The starting design is an 81-residue helical minibinder that rests its first and fourth helices against the bacterial hydrogenase maturation factor HypC.

Target sequence: MCLGIPGQIVAITDVARQMAMADVSGVRREVNVACIVEGDIDALVGEWALIHVGFAMSRIDEAEAAATLEALRDLGEAQETLQAMREGQQALQSGSSTPVAGGAGA

Starting design: SMERNMKRLFRLIEKLSEEQMEEILEEVVERMSDDELEEFAEDSKNEEDIERALMHALVIVGKKDPELFEEAMRIVEEYAN

Predicted starting complex, target first:
Amino acid sequence: MCLGIPGQIVAITDVARQMAMADVSGVRREVNVACIVEGDIDALVGEWALIHVGFAMSRIDEAEAAATLEALRDLGEAQETLQAMREGQQALQSGSSTPVAGGAGA
Amino acid sequence: SMERNMKRLFRLIEKLSEEQMEEILEEVVERMSDDELEEFAEDSKNEEDIERALMHALVIVGKKDPELFEEAMRIVEEYAN
């Protein structure tokens, strides 16, 4: 089970505090990289890491990052489906058909 | 290495409640040196999430206080099992 969301290190933002900018699912976030620095902090640029609560927890390779992101996407889609089913069941349990306006495709 | 030890800790922390994380954080902070406390206070400024606060504390001691880091690992393991 993954311990965070994959992000790619795009720049070092503060060498003394060991901070970097990471691209996390298209959003740039500053992250603490102290756990994964081994000597040259600049070597982290381009590397992938698992990001948890603003911390890079472990380095991962590109294949692992891609697999993890796909798994998280699949989980998110599953959660959205369960939510939609739950909302439909709630309408049935209240004993009324509640017509939902709109229904134009998309 | 610090990466391997932190990875193990975070898998265990994943199993804990927020209340348990708060108890662990209090135990670790109580044993920090003045330098560590100052760094923790700065890193945790405006931090309201207990998991993020605990992560800040563990990173600080993992970098510069191996004895307290080992104690923190034992405390986390005790709470997780």
């Amino acid at each position: 089970m993954c311990l965070g969301i994959p992000g790619q290190i795009v720049a070092i933002t503060d060498v003394a505090r060991q901070m970097a900018m990471a691209d996390v699912s298209g959003v740039r976030r500053e992250v603490n990289v102290a756990c994964i620095v081994e000597g040259d902090i600049d070597a982290l640029v381009g590397e992938w890491a698992l990001i948890h609560v603003g911390f890079a927890m472990s380095r991962i390779d590109e294949a692992e990052a891609a697999a993890t992101l796909e798994a998280l996407r699949d989980l998110g889609e599953a959660q959205e489906t369960l939510q939609a089913m739950r909302e439909g069941q709630q309408a049935l349990q209240s004993g009324s058909s509640t017509p939902v306006a709109g229904g134009a495709g998309a | 290495s610090m990466e391997r030890n932190m990875k193990r800790l975070f898998r265990l922390i994943e199993k804990l409640s927020e209340e348990q994380m708060e108890e662990i954080l209090e135990e670790v902070v109580e044993r920090m040196s003045d330098d560590e406390l100052e760094e923790f206070a700065e890193d945790s400024k405006n931090e309201e999430d207990i998991e993020r606060a605990l992560m800040h504390a563990l990173v600080i001691v993992g970098k510069k206080d191996p004895e307290l880091f080992e104690e923190a690992m034992r405390i986390v393991e005790e709470y997780a099992n």

Every structure and binding effect here is a computed prediction, not a measurement, and may be mistaken.

On binder helix 1, M2 and M6 lie against target C35, E3 and K7 against target S58, and F10 and E14 against target L3. On helix 4, E51 hydrogen-bonds to target H52, while R52, M55, H56 and V59 cover a hydrophobic patch formed by the target's V53, F55 and M57. All mutations are in the binder, and each candidate is built from the running best and compared with it.

The first candidate, E14→G + R52→N + M55→F, is predicted to impair binding. The original side chains touch target L3, V53, F55 and M57, and the mutant has no reliable placement. Glycine may weaken the helix, or phenylalanine may crowd the patch, but the effects cannot be separated.

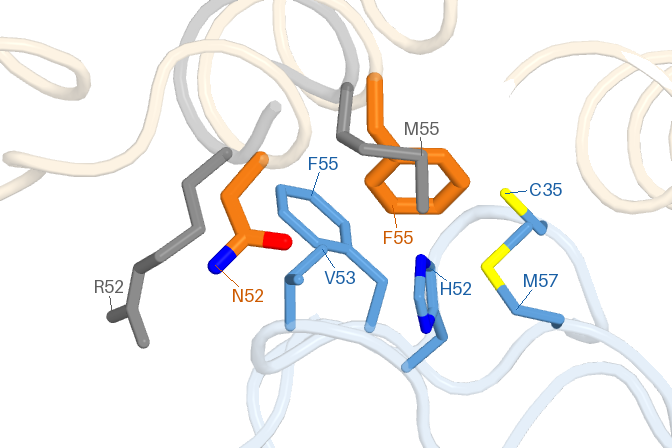
M55→F and R52→N, laid onto the earlier pose near target V53, F55 and M57, with old side chains gray, new ones orange and target residues blue. The close-ups each come from a single predicted structure, whose polar contacts are dashed; the description keeps to bonds found in a majority of the models.

With R52→V + M55→I, predicted affinity is about the same, so the starting design stays. Valine keeps the contact with target V53, while isoleucine holds target F55 but loses V53 and M57. Elsewhere, binder E42 reaches target R17 and binder F10 leaves target L3, so gains and losses may cancel.

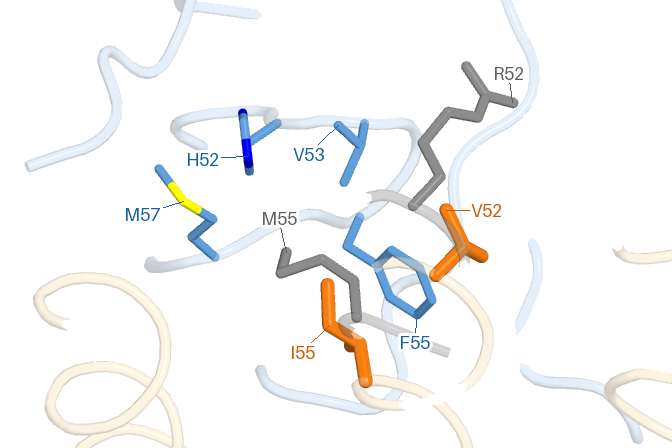
M55→I and R52→V beside target H52, V53, F55 and M57.

F10→A + E14→D + R52→E ranks lower. No dependable binding geometry emerges. Alanine removes the ring that lay against target L3 and M57, a plausible cost, though the other mutations could contribute.

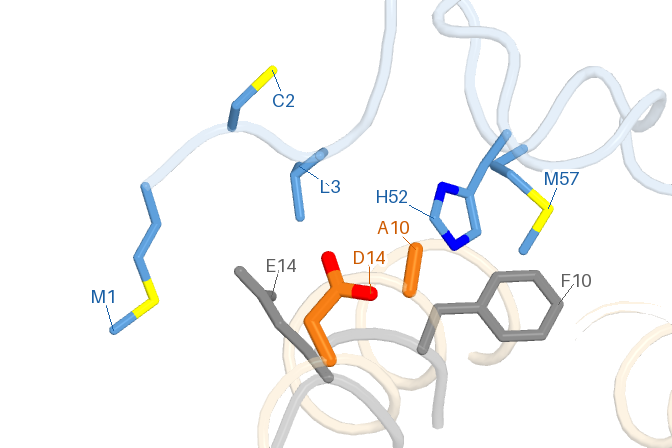
F10→A and E14→D near target L3, H52 and M57.

D43→N leaves the ranking essentially unchanged and is not kept. This helix 3 aspartate has no consistent target contact, and the mutant's placement is uncertain, so the contacts offer little explanation.

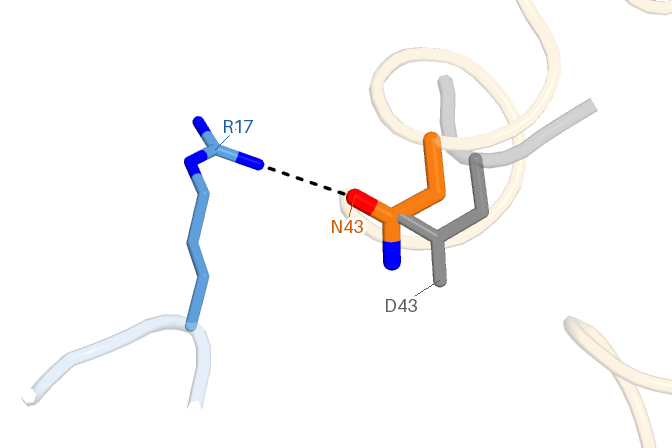
D43→N near target R17.

E3→P underperforms in silico. The glutamate sits against target I36 and S58 and hydrogen-bonds to the backbone of target R59, although it is also near the like charge of target E38. The mutant cannot be placed with confidence. Proline lacks that hydrogen-bonding side chain and may also distort the start of the helix.

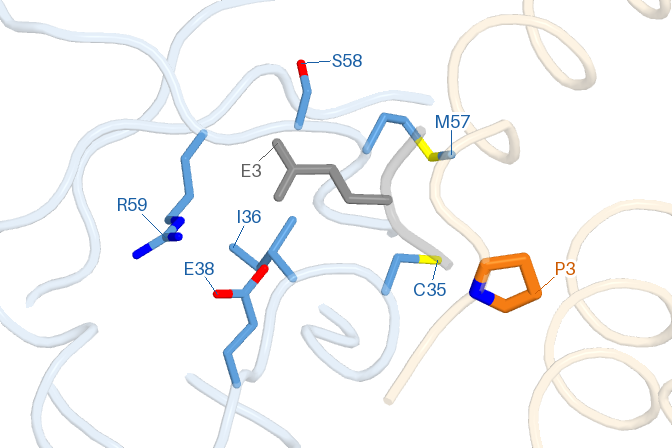
E3→P, laid onto the earlier pose near target I36, E38, S58 and R59.

For F10→L + K63→F, predicted affinity is lower. Binder F10 touches target L3 and M57, and binder K63 touches target A34. Both replacements are hydrophobic, but with no trustworthy pose it is unclear which is at fault.

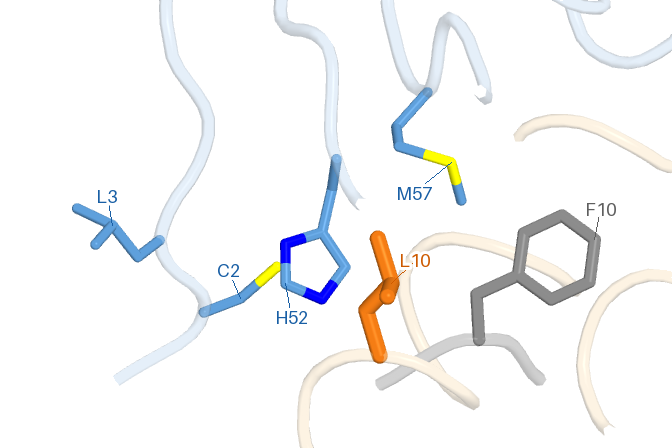
F10→L near target L3, H52 and M57.

With K7→M + F10→M, the modelled interface improves, giving a new running best. The lysine touched only target S58, whereas M7 also reaches target L3 and M57. Binder M10 keeps target M57 and trades L3 for H52, and binder E3 gains a hydrogen bond to target S58. Flexible, nonpolar methionines seem to suit this surface, though neither can take the credit alone.

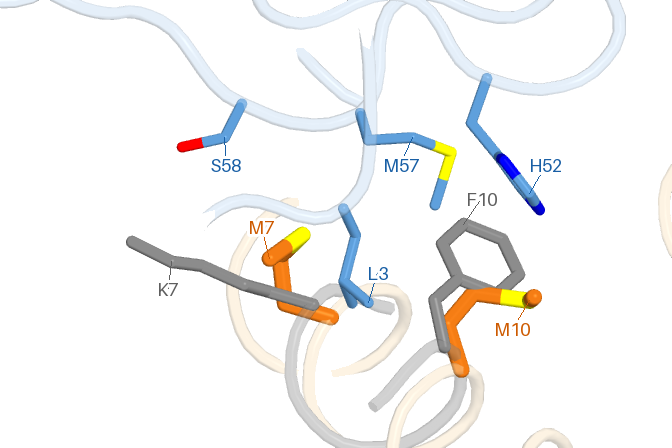
K7→M and F10→M beside target L3, H52, M57 and S58.

M2→Y + E3→Q + M55→Y is predicted to impair binding. In the running best, M2 touches target A34 and C35, E3 forms a salt bridge with target R59, and M55 lies on target F55 and M57. The candidate has no convincing pose, and either bulky tyrosine or the lost charge could be responsible.

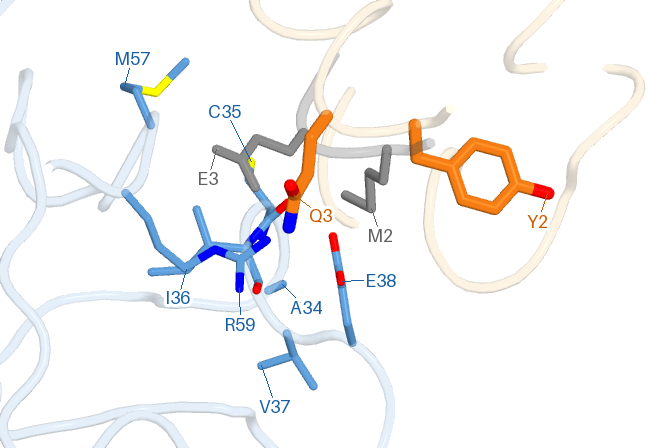
E3→Q and M2→Y, laid onto the earlier pose near target A34, C35, E38 and R59.

M2→F + E47→V ranks higher, and both mutations carry forward. Phenylalanine keeps target C35 but gives up A34, while binder position 47, in a loop, makes no lasting contact before or after. Binder K63 gains a hydrogen bond to the backbone of target A34, and binder E3 loses its backbone hydrogen bond with target C35. This exchange does not clearly explain the gain.

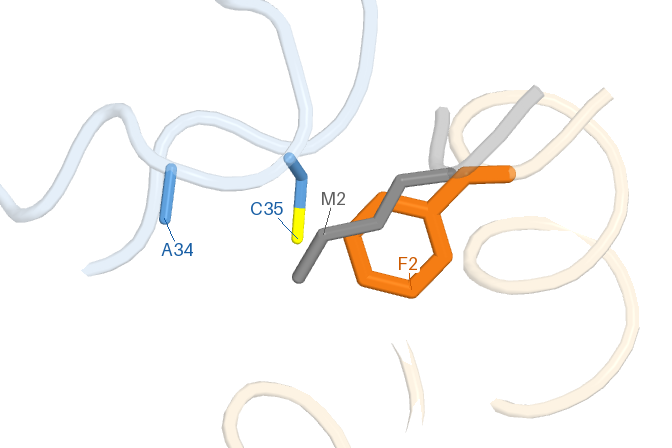
M2→F beside target A34 and C35.

D43→N, tried on this newer background, underperforms in silico. Both side chains only graze target R17, and binder R52 loses its contact with target V53. Removing a negative charge near an arginine may cost some attraction.

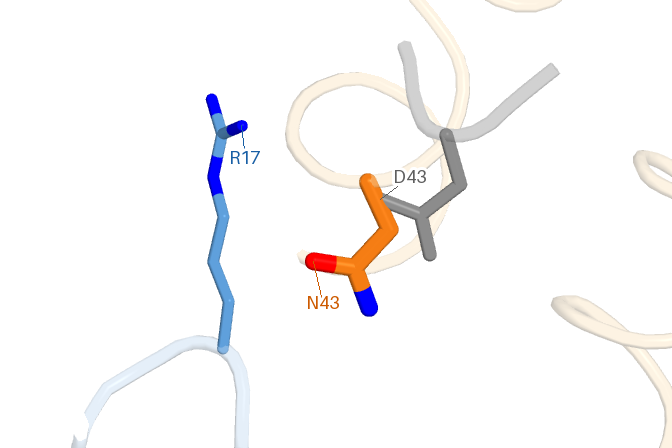
D43→N beside target R17.

R52→E alone is predicted to improve binding and joins the running best. Either side chain rests on target V53, so the contacts do not account for the difference. The charge reversal may help through longer-range electrostatics. This mutation also appeared in a losing trio earlier, which shows how little a combined result can say about one member.

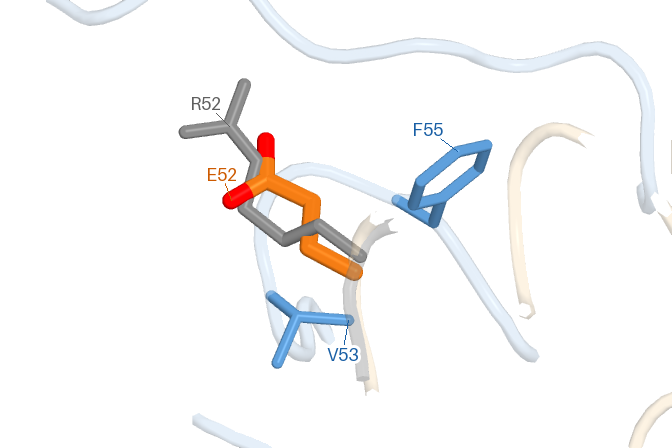
R52→E beside target V53 and F55.

With E3→Q, the modelled interface deteriorates. Glutamine hydrogen-bonds to the backbone of target M57 but gives up the glutamate's hydrogen bonds to target S58 and R59, along with the salt bridge. Binder M7 also loses target S58, and binder K63 leaves target A34. On this background, those losses appear to outweigh any relief from repulsion by target E38.

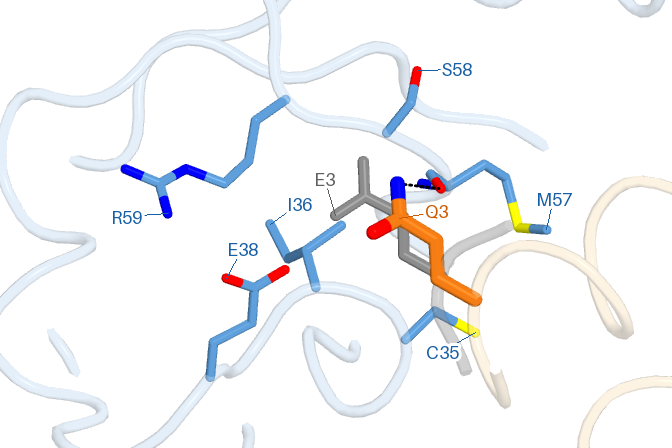
E3→Q near target E38, M57, S58 and R59.

E3→V ranks far lower. The glutamate's polar links to target S58 and R59 are beyond valine's chemistry, and no reliable pose is found. A branched, nonpolar side chain that favors helices only weakly is probably a poor match here.

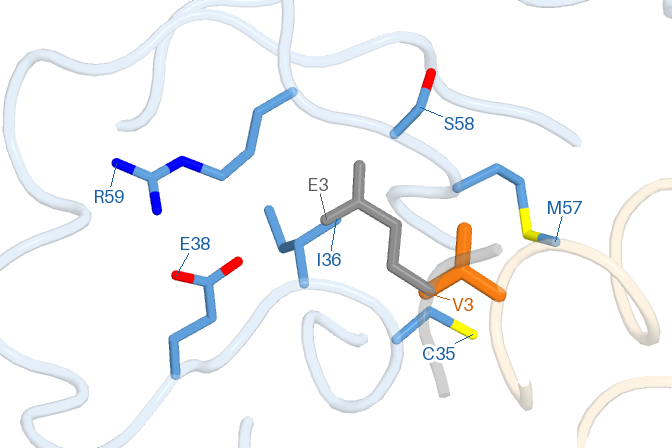
E3→V near target I36, E38, S58 and R59.

For E3→Q + Q20→K, predicted affinity is lower. Glutamine retains only a contact with target S58, and binder position 20, on helix 2, has no regular target partner in either form. The lost polar bonds at position 3 are again the likely cost.

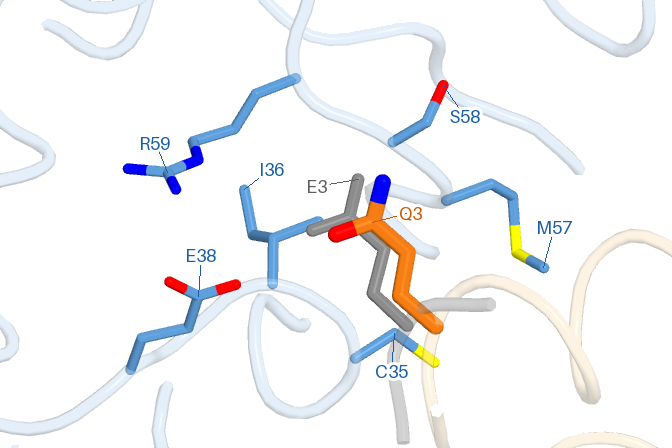
E3→Q beside target I36, S58 and R59.

F2→L + E52→R underperforms in silico. Leucine still touches target C35 and arginine still touches target V53, so the contacts reveal little. The result is consistent with undoing the helpful charge reversal at binder position 52, though the smaller leucine may matter too.

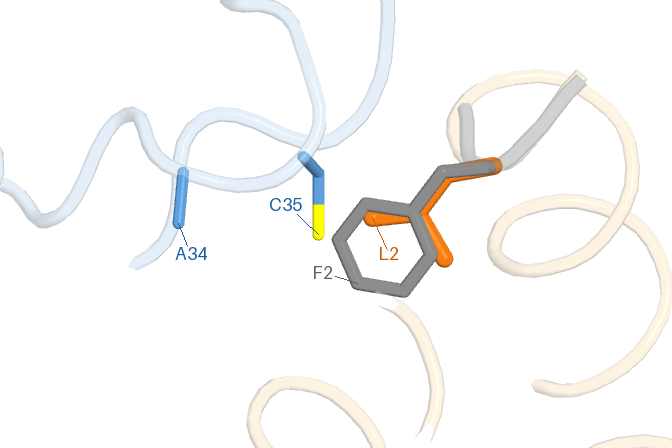
F2→L beside target A34 and C35.

R11→M + E14→D + E51→Q outperforms the running best in silico and replaces it. Binder R11 only brushed target L3, whereas M11 settles against target M1. Binder position 14 goes from skimming target M1 and L3 to hydrogen-bonding with target H52. Binder Q51 releases that histidine while keeping target V53, which binder M10 now reaches too. The histidine's partner thus moves from helix 4 to helix 1, and this, with the added nonpolar contact, may explain the gain.

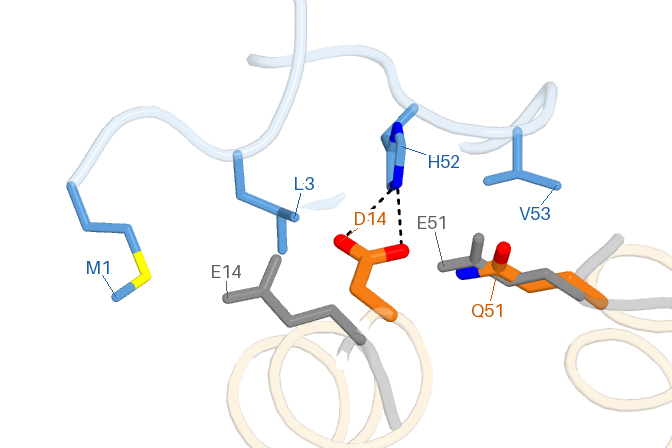
E51→Q and E14→D near target M1, L3, H52 and V53.

E3→Q, made on this running best, is predicted to improve binding and is kept. The glutamate's hydrogen bonds and salt bridge disappear, leaving glutamine in only faint contact with target C35, I36, E38, M57 and S58. Binder F2 loses target C35, and binder K63 loses target A34. These losses do not explain a gain. Perhaps, with helix 1 now anchored at target H52, shedding the charge near target E38 is worth more than the bonds.

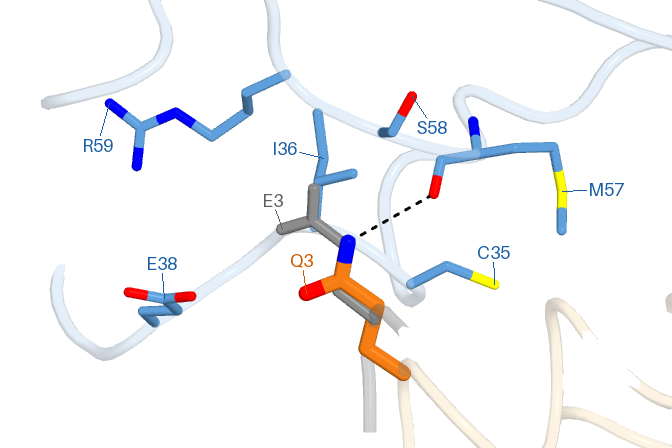
E3→Q near target C35, I36, E38, M57 and S58.

That candidate is the overall best, and its predicted affinity is far higher than the starting design's. It carries M2→F + E3→Q + K7→M + F10→M + R11→M + E14→D + E47→V + E51→Q + R52→E, and its interface is modelled with confidence.

Final design: SFQRNMMRLMMLIDKLSEEQMEEILEEVVERMSDDELEEFAEDSKNVEDIQEALMHALVIVGKKDPELFEEAMRIVEEYAN

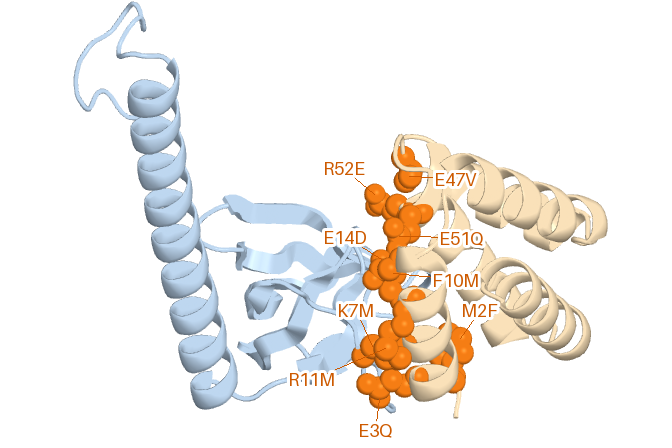
The whole final complex, with the target pale blue, the binder pale orange and side chains that differ from the start as orange spheres.

Against HypC, the predictions favor a core of flexible, nonpolar side chains. On binder helix 1, methionines at 6, 7, 10 and 11 cover the target's C35, M57, H52, V53 and M1. On helix 4, M55, H56 and V59 gather around target F55. Around this core they favor specific polar residues: aspartate at binder position 14 to hydrogen-bond with target H52, glutamine at 51 and glutamate at 52 beside target V53, and acids at 42 and 43 next to target R17, where binder D43 ends up in a salt bridge.

The predictions disfavor proline or valine at binder position 3, and arginine in place of glutamate at 52. Aromatic residues at binder position 55, and alanine or leucine at 10, appear only in losing combinations, so the case against them is weaker. The choice between glutamate and glutamine at position 3 depends on the rest of the interface, with glutamine favored only after positions 11, 14 and 51 have changed.